The target was the phenylalanine–tRNA ligase beta subunit B1 domain-containing protein from Pezizomycotina.

Target sequence: MPTITVNKADLFKSLGREYTTQEFDELCFEFGIELDEDTTDQDRKEKDGSERPPELKIEIPANRQD

Starting antibody Fv, numbered sequentially along each chain: VH: QVQLQQSGAELMNPGASVKISCKSTGYNVLERWLEWVKQRPGHGLEWMGEILALLDITNHNEKFKGKAIFTADASSNTAYMELSSLTSEDSAVYYCARVPGGGSTAMDYWGQGTLVTVSA VL: DVLMTQTPLSLPVSLGDQASISCRSSQTLLNSEGNTYLEWYLQKPGQSPKLLIYKVSNRYSGVPDRVSGSGSGTDFTLKISRVEAEDLGVYYCFQGSHGPFTFGGGTKLEIK

The two are predicted to dock like this:
């Protein structure tokens, strides 16, 4: 299952608004893509002590991959 | 009442660039896949690629990588295709078309087409 | 790339005839998720293409029931049971099961 990962803050900045996870999930469903994961409230701490920014993990249909 | 309104016909010099607009009314252009289709005189329809601007995703038919760039602007609800390094092979009618969603690839609404003519 | 081959290239008919158009793909259009994204479009002179049929056999809104699609795998057919003047034009099949998406070469439905 092909999945892309996008930086949540960067994506919403380029869109010009923020979305709740539920709002974004509903949009993804409407467009035939699937929001797999929103890491905002997850443990994002790396082994070196740094922290990954919140990310959205999205499944893209195989026929729509470059 | 979904409508896609494309920019008008263009007469271009070889080597120039042209940017075709596709203005959406009745839905948010960022929130559906938008397809770009080429039709040369005496030839059929050819899929150029697509954009889902919500996720900043573009896909190209390999033939048009480096030729076509797809963008969209949320504030004007308008998508764009830019064609570069124009040659006579680029003389065609270009369409934008919407996919309604739900995992479909069906293009339910089409723009009226934009004729690009590249002079000799 | 999936090659879409339409036959015939030109189909002359009399009004009231049945018309049948074939579309064959170079590979199966049944994808791993069980979907077949095979569509039919009609383009009348001077107009944009219009969607007729999606997912092989589903008529789009406003398409009369005398227009039907069928087929599976690599072999697909569009039928018009009683041709009317509004049916004349060029018919294209299209596949969206595999990237890049591809059209057939077209079939011109015209009066004898």
């Amino acid at each position: 299952m092909p999945t892309i990962t996008v930086n949540k803050a960067d994506l919403f900045k380029s869109l010009g608004r923020e979305y709740t996870t539920q709002e974004f999930d509903e949009l993804c469903f409407e467009f035939g893509i699937e929001l797999d994961e929103d890491t905002t409230d997850q443990d994002r701490k790396e082994k070196d002590g740094s922290e990954r920014p919140p990310e959205l993990k999205i499944e893209i249909p195989a026929n729509r991959q470059d | 009442q979904v409508q896609l309104q494309q920019s008008g016909a263009e007469l271009m010099n070889p080597g120039a660039s042209v940017k075709i607009s596709c203005k959406s009314t009745g839905y948010n252009v960022l929130e559906r896949w938008l397809e770009w289709v080429k039709q040369r005189p005496g030839h059929g329809l050819e899929w150029m690629g697509e954009i889902l601007a919500l996720l900043d995703i573009t896909n190209h038919n390999e033939k048009f990588k480096g030729k076509a760039i797809f963008t969209a602007d949320a504030s004007s609800n308008t998508a764009y295709m830019e064609l570069s390094s124009l040659t006579s092979e680029d003389s065609a009618v270009y369409y934008c078309a919407r996919v309604p969603g739900g995992g479909s690839t069906a293009m339910d609404y089409w723009g009226q087409g934009t004729l690009v003519t590249v002079s000799a | 790339d999936v090659l879409m081959t339409q036959t015939p290239l030109s189909l002359p008919v009399s009004l009231g005839d049945q018309a049948s158009i074939s579309c064959r793909s170079s590979q199966t259009l049944l994808n791993s998720e069980g979907n077949t994204y095979l569509e039919w479009y009609l383009q009348k002179p001077g107009q944009s293409p219009k969607l007729l049929i999606y997912k092989v056999s589903n008529r789009y809104s406003g398409v009369p029931d005398r227009v039907s699609g069928s087929g599976s795998g690599t072999d697909f057919t569009l039928k018009i049971s009683r041709v009317e003047a509004e049916d004349l034009g060029v018919y294209y099949c299209f596949q969206g099961s595999h990237g890049p998406f591809t059209f057939g070469g077209g079939t011109k439905l015209e009066i004898k």

All structures and changes in binding described here came from computation, not measurement.

## Light Phe101Leu

Light Phe101Leu, in CDR-L3, lowered predicted affinity relative to the starting design, which served as the reference. The phenylalanine had packed against target Asn63 and Arg64, whereas the mutant could not be placed reliably. Leucine probably lacked the broad, flat face these side chains rested on.

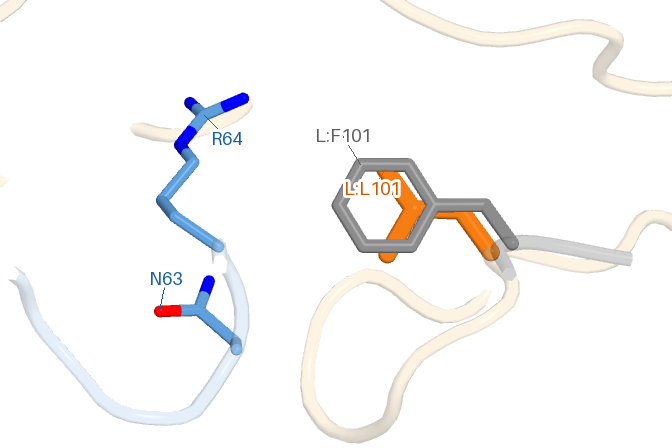
Light Phe101Leu near target Asn63 and Arg64, with the old side chain gray, the new one orange and target residues blue. Only one of the repeated predictions is pictured each time, with dashes for its possible hydrogen bonds; only those that persist from model to model count as bonds in the text.

## Heavy Leu55Tyr

Heavy Leu55Tyr underperformed in silico. This CDR-H2 leucine had nestled against target Phe24, Ile33 and Ile58. The mutant's binding mode was uncertain, but a larger, hydroxyl-bearing ring may have fitted this hydrophobic patch poorly.

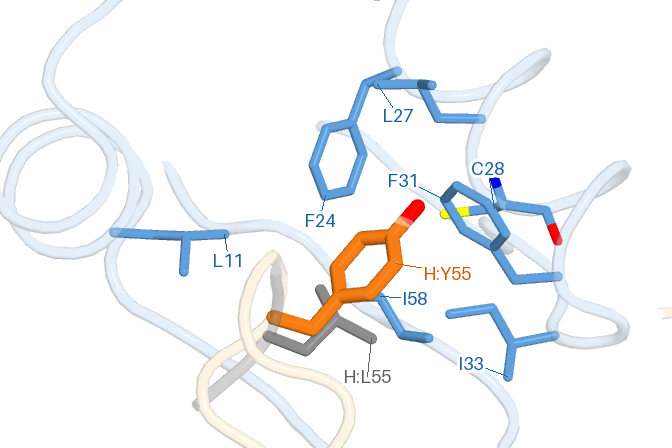
Heavy Leu55Tyr, laid onto the reference pose, with target residues including Phe24, Ile33 and Ile58.

## Heavy Ile57Val

Heavy Ile57Val left predicted affinity essentially unchanged. Isoleucine had packed on target Ile4 and Ile60; the shorter valine only grazed Ile4, while heavy Leu54 gained contact with target Leu11. The reference was retained.

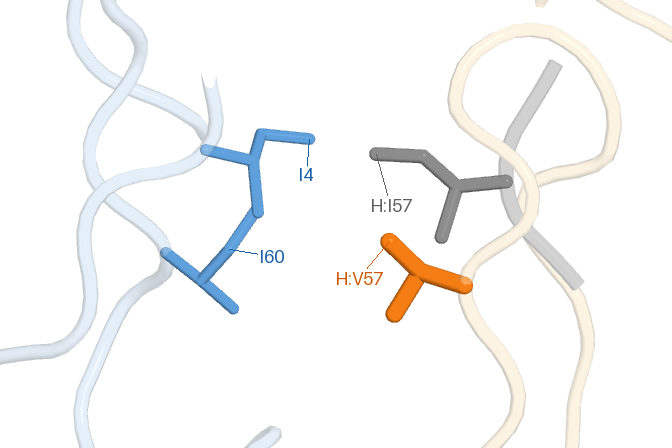
Heavy Ile57Val with target Ile4 and Ile60.

## Heavy Thr58Ile

The predicted effect of heavy Thr58Ile was neutral, and it was not adopted. Both side chains merely brushed target Asp66, so the added hydrophobicity apparently had little to act on.

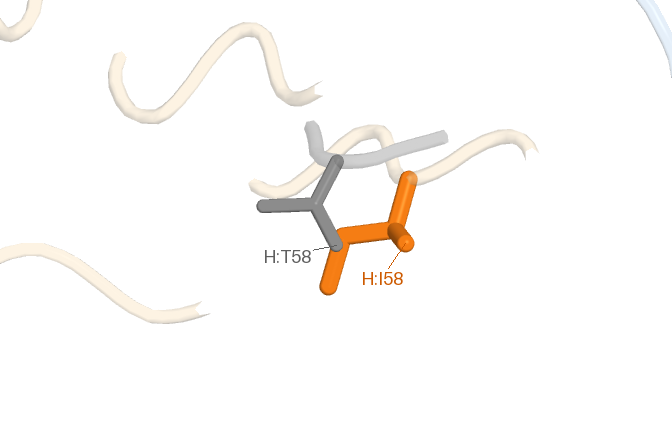
Heavy Thr58Ile, with no target residue close enough to draw.

## Heavy Gly102Tyr

For heavy Gly102Tyr, the predicted effect was negative. The CDR-H3 glycine had formed a backbone-to-backbone hydrogen bond with target Glu30, and the mutant yielded no dependable pose. Such a close main-chain approach may have left no room for a ring.

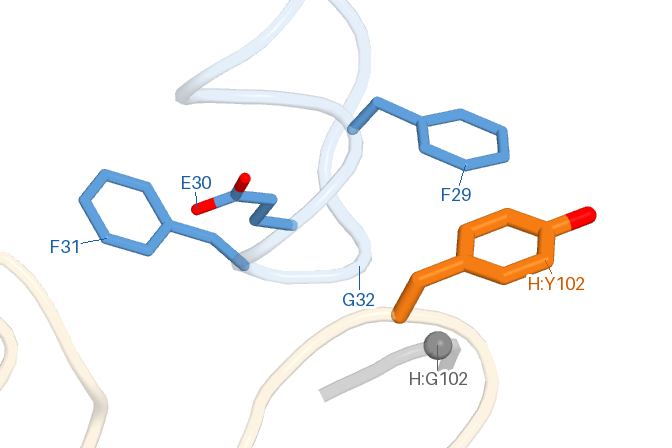
Heavy Gly102Tyr beside target Phe29, Glu30, Phe31 and Gly32.

## Light Tyr37Phe + Phe101Trp

Light Tyr37Phe + Phe101Trp matched the reference in silico and was not kept. Position 37 skimmed target Asn63 with either ring. Tryptophan preserved the packing on target Arg64 and hydrogen-bonded to the Asn63 backbone. However, heavy Asn59 and His60 lost their hydrogen bonds to target Asp66, and heavy Leu54 left target Phe24, so gains and losses may have cancelled.

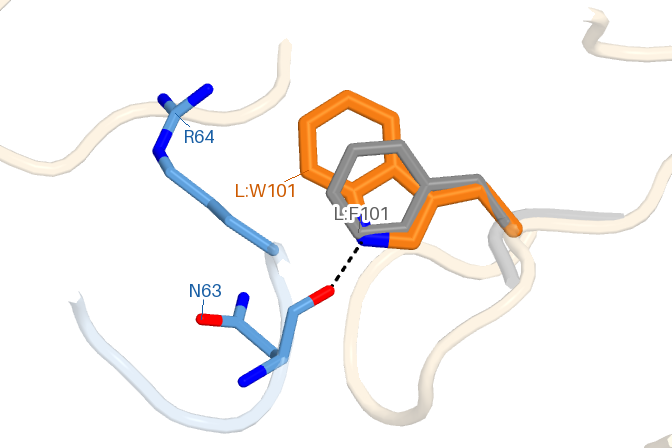
Light Phe101Trp with target Asn63 and Arg64, the old binder laid onto the new pose.

## Light Ser97Lys

Predicted affinity fell with light Ser97Lys. The CDR-L3 serine had made only glancing contact with target Asn63, and no reliable complex emerged for lysine. That faint contact did not explain the loss, though a long side chain may have crowded the loop.

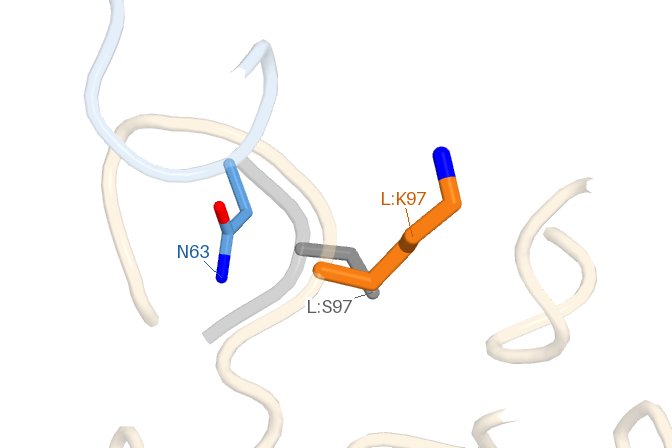
Light Ser97Lys beside target Asn63.

## Heavy Gly103Glu

Heavy Gly103Glu made no appreciable difference to predicted affinity and was set aside. Glycine had lain at the fringe of target Phe31 and Gly32, and glutamate found no lasting partner, suggesting that it pointed into solvent.

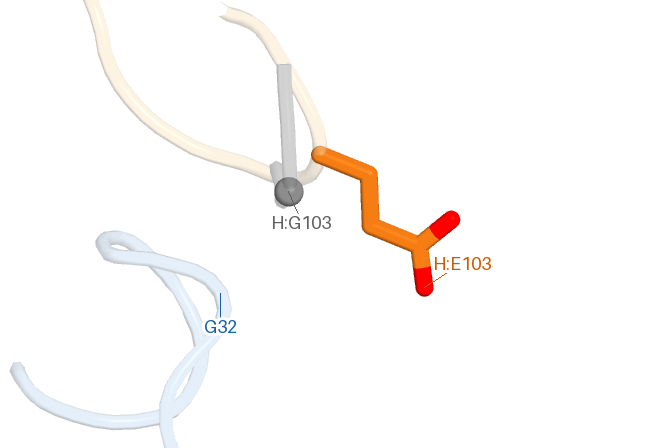
Heavy Gly103Glu near target Gly32.

## Light Ser97Leu

Light Ser97Leu underperformed the reference in silico. Serine's slight contact with target Asn63 again gave way to an uncertain pose. Since charged and nonpolar replacements fared alike, size or the loss of the hydroxyl seemed a likelier cause than charge.

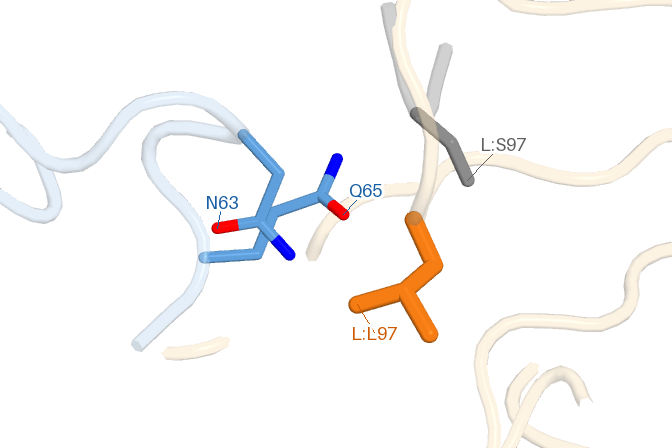
Light Ser97Leu with target Asn63 and Gln65.

## Heavy Glu50Gln

With heavy Glu50Gln, predicted affinity held steady, and the reference stood. Glutamate had packed against target Arg64 and formed a salt bridge with it, while neutral glutamine hardly reached it. Heavy Glu35, which also paired with Arg64, may have sufficed to balance the charge.

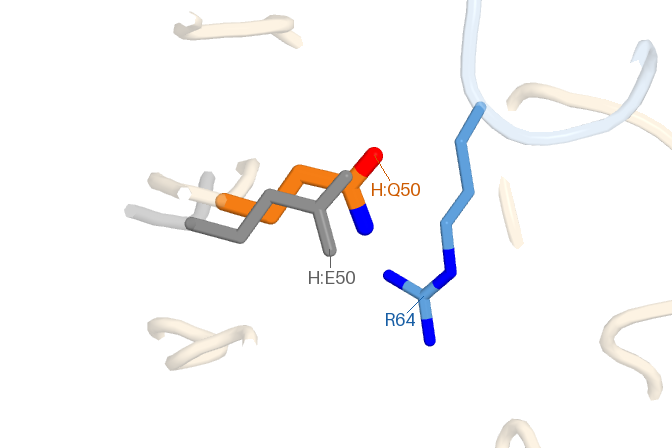
Heavy Glu50Gln with target Arg64.

## Heavy Leu54Asn

Heavy Leu54Asn had a negative predicted effect. Leucine had sat among target Leu15, Phe24, Leu27 and Phe31, and the mutant had no well-defined pose. An amide of similar size would probably pay to shed its water without finding polar partners there.

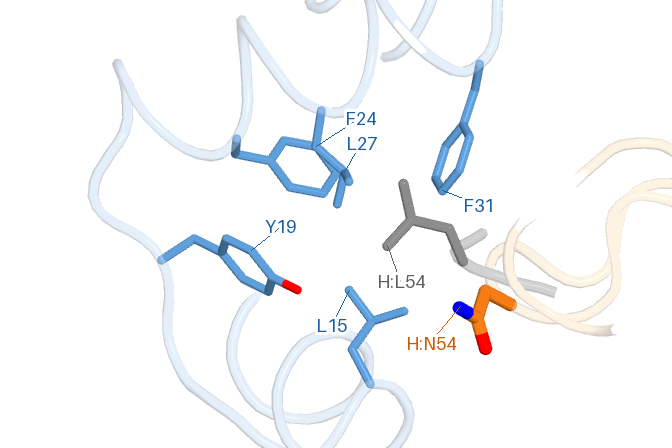
Heavy Leu54Asn with target Leu15, Tyr19, Phe24, Leu27 and Phe31.

## Heavy Leu52Phe

Heavy Leu52Phe raised predicted affinity and became the reference. Leucine had scarcely reached target Ile33, whereas phenylalanine packed on both Ile33 and Phe31, apparently filling spare hydrophobic space. Nearby, heavy Leu54 exchanged target Phe24 for Leu11, heavy Glu31 met target Leu15, and heavy Gly102 hydrogen-bonded to the backbone of target Phe29.

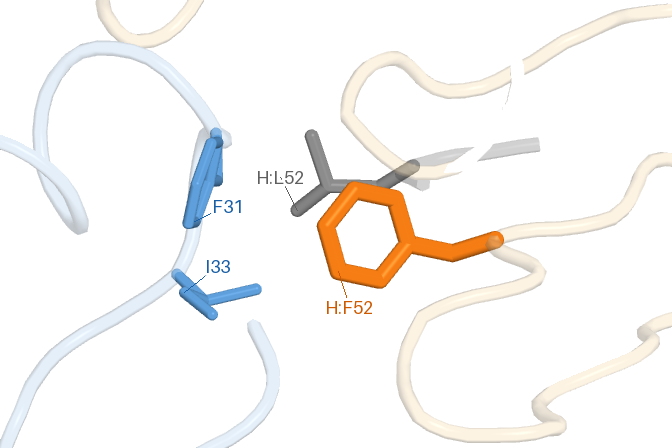
Heavy Leu52Phe with target Phe31 and Ile33.

## Heavy Gly102Ala + light Ser97Glu

Heavy Gly102Ala + light Ser97Glu gave lower predicted affinity than the new reference. Alanine kept the backbone bond to target Phe29, packed on that residue and also bonded to the Glu30 backbone. Glutamate, like serine, only grazed target Asn63, and heavy Glu50 lost its packing on target Arg64. Earlier substitutions at both positions had been unfavorable, so neither mutation could be singled out.

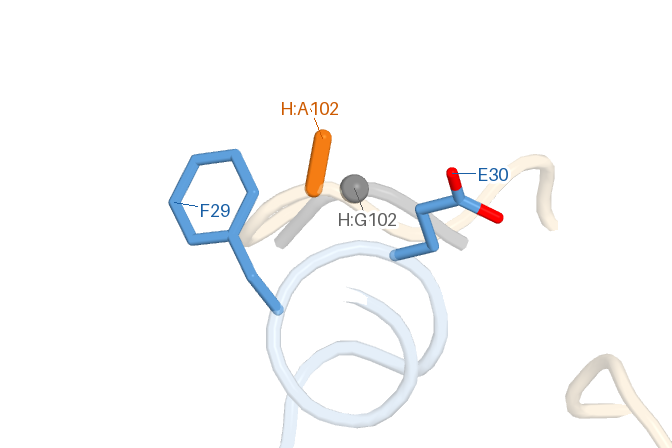
Heavy Gly102Ala with target Phe29 and Glu30.

## Heavy Phe52Tyr

The predicted effect of heavy Phe52Tyr was strongly negative. Phenylalanine had packed on target Phe31 and Ile33, but with tyrosine no credible pose was found. The only addition was a hydroxyl, which suggested a snug, nonpolar site unable to accommodate it.

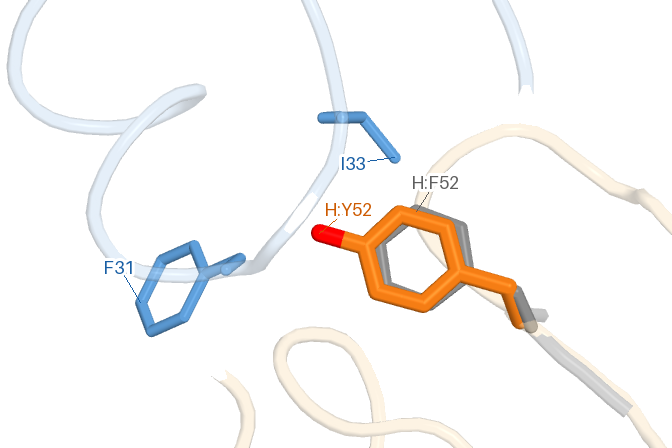
Heavy Phe52Tyr with target Phe31 and Ile33.

## Heavy Thr105Tyr

Heavy Thr105Tyr underperformed in silico. Threonine had lightly touched target Asn63 and Arg64; tyrosine packed on both and on Pro61. Heavy Trp33 gained contacts with target Gly32 and Ile33, and light Gly99 with target Asn63. Yet heavy Ser104 lost its hydrogen bond to target Arg64, and heavy Asn59 and His60 lost contacts with target Asp66. The ring may have won its packing by displacing the target's terminal loop.

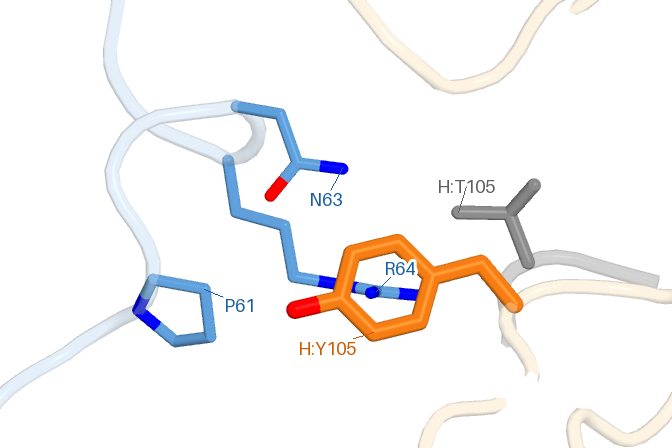
Heavy Thr105Tyr with target Pro61, Asn63 and Arg64.

## Heavy Ile57Val + Ser104Thr

Heavy Ile57Val + Ser104Thr outperformed the reference in silico and replaced it. Valine loosened the packing on target Ile4 and Ile60, and threonine only brushed target Arg64, without the former backbone hydrogen bond. Heavy Trp33 traded its hydrogen bond to the target Phe31 backbone for one to Gly32, and packed on Gly32 and Ile60. Heavy Arg32 lost its salt bridge to target Glu30, and heavy Leu55 left target Leu11.

The resettled tryptophan may have driven the gain. Ile57Val had been neutral in an earlier background, but Ser104Thr was never tested alone, so the credit belonged to the pair.

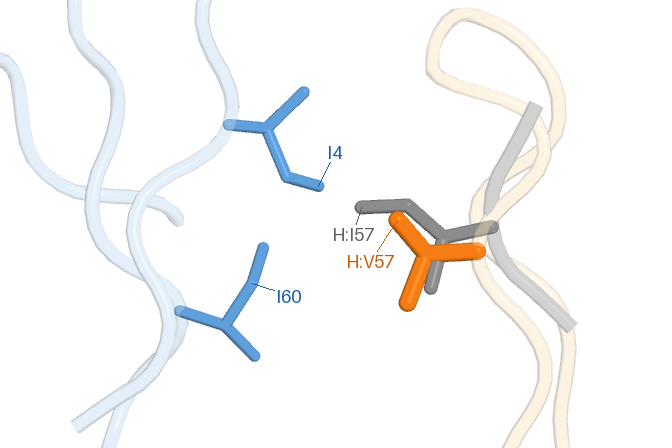
Heavy Ile57Val with target Ile4 and Ile60.

## Heavy Pro100Met

The predicted effect of heavy Pro100Met was positive, and this mutant became the reference. Proline had just reached target Glu30, and methionine made no persistent target contact. The contacts therefore offered no explanation, though removing proline's constraint may have let CDR-H3 settle more favorably.

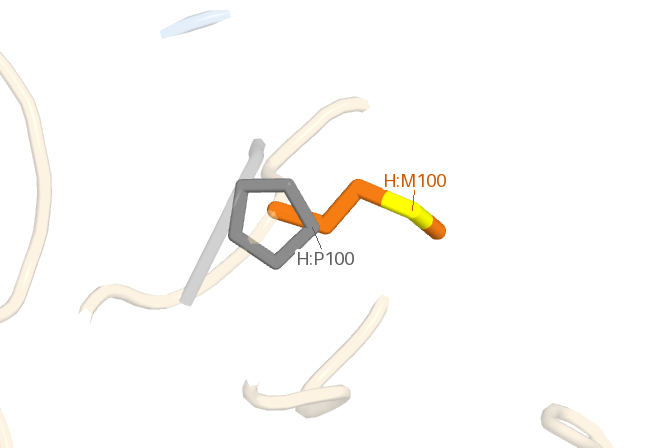
Heavy Pro100Met, with no target residue close enough to draw.

## Light Phe101Leu in the current reference

Light Phe101Leu sharply lowered predicted affinity in this background. Packing on target Asn63 and Arg64 dwindled to a faint contact with Asn63, and heavy Asn59 and His60 lost contacts with target Asp66. New packing of heavy Trp33 on target Ile33 and heavy Val57 on target Ile4 did not compensate. The aromatic ring appeared to help seat the whole terminal loop.

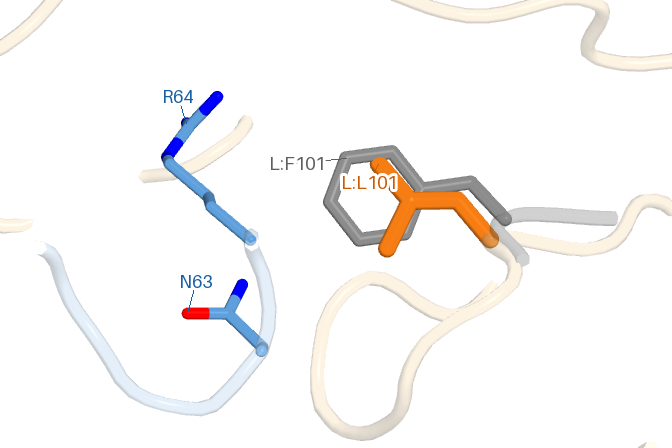
Light Phe101Leu with target Asn63 and Arg64.

## What the target wanted from a binder

The best design carried heavy Leu52Phe + Ile57Val + Pro100Met + Ser104Thr. Its interface was modelled with confidence, and its predicted affinity was far higher than that of the starting design.

Final sequence: VH: QVQLQQSGAELMNPGASVKISCKSTGYNVLERWLEWVKQRPGHGLEWMGEIFALLDVTNHNEKFKGKAIFTADASSNTAYMELSSLTSEDSAVYYCARVMGGGTTAMDYWGQGTLVTVSA VL: DVLMTQTPLSLPVSLGDQASISCRSSQTLLNSEGNTYLEWYLQKPGQSPKLLIYKVSNRYSGVPDRVSGSGSGTDFTLKISRVEAEDLGVYYCFQGSHGPFTFGGGTKLEIK

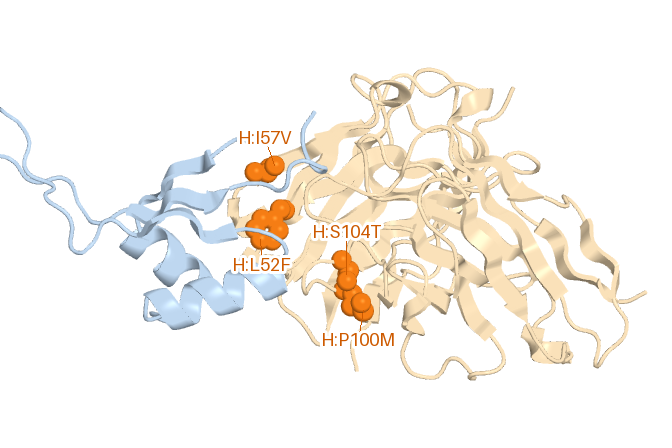
The final complex, with the target pale blue, the binder pale orange and side chains that differ from the start as orange spheres.

The predictions favored nonpolar CDR-H2 side chains against the target's hydrophobic face: heavy Phe52 on Phe31 and Ile33, heavy Leu54 on Leu11, Leu15 and Phe31, and heavy Leu55 on Ile4, Ile33 and Ile58. Tyrosine at heavy 52 or 55 and asparagine at heavy 54 were disfavored.

At the target's terminal loop, they favored an aromatic residue at light 101 against Asn63 and Arg64. Heavy Trp33 packed on Arg64, and heavy Glu35 and Glu50 paired with its charge, although Glu50 could become glutamine. Heavy Asn59 and His60 held target Asp66, contacts that weakened in several mutants that brought no gain.

Elsewhere, the predictions favored keeping glycine at heavy 102, against the target Phe29 backbone, and serine at light 97, and avoiding tyrosine at heavy 105. They also favored methionine at heavy 100 and the pairing of heavy Val57 with Thr104, whose benefits were apparently indirect.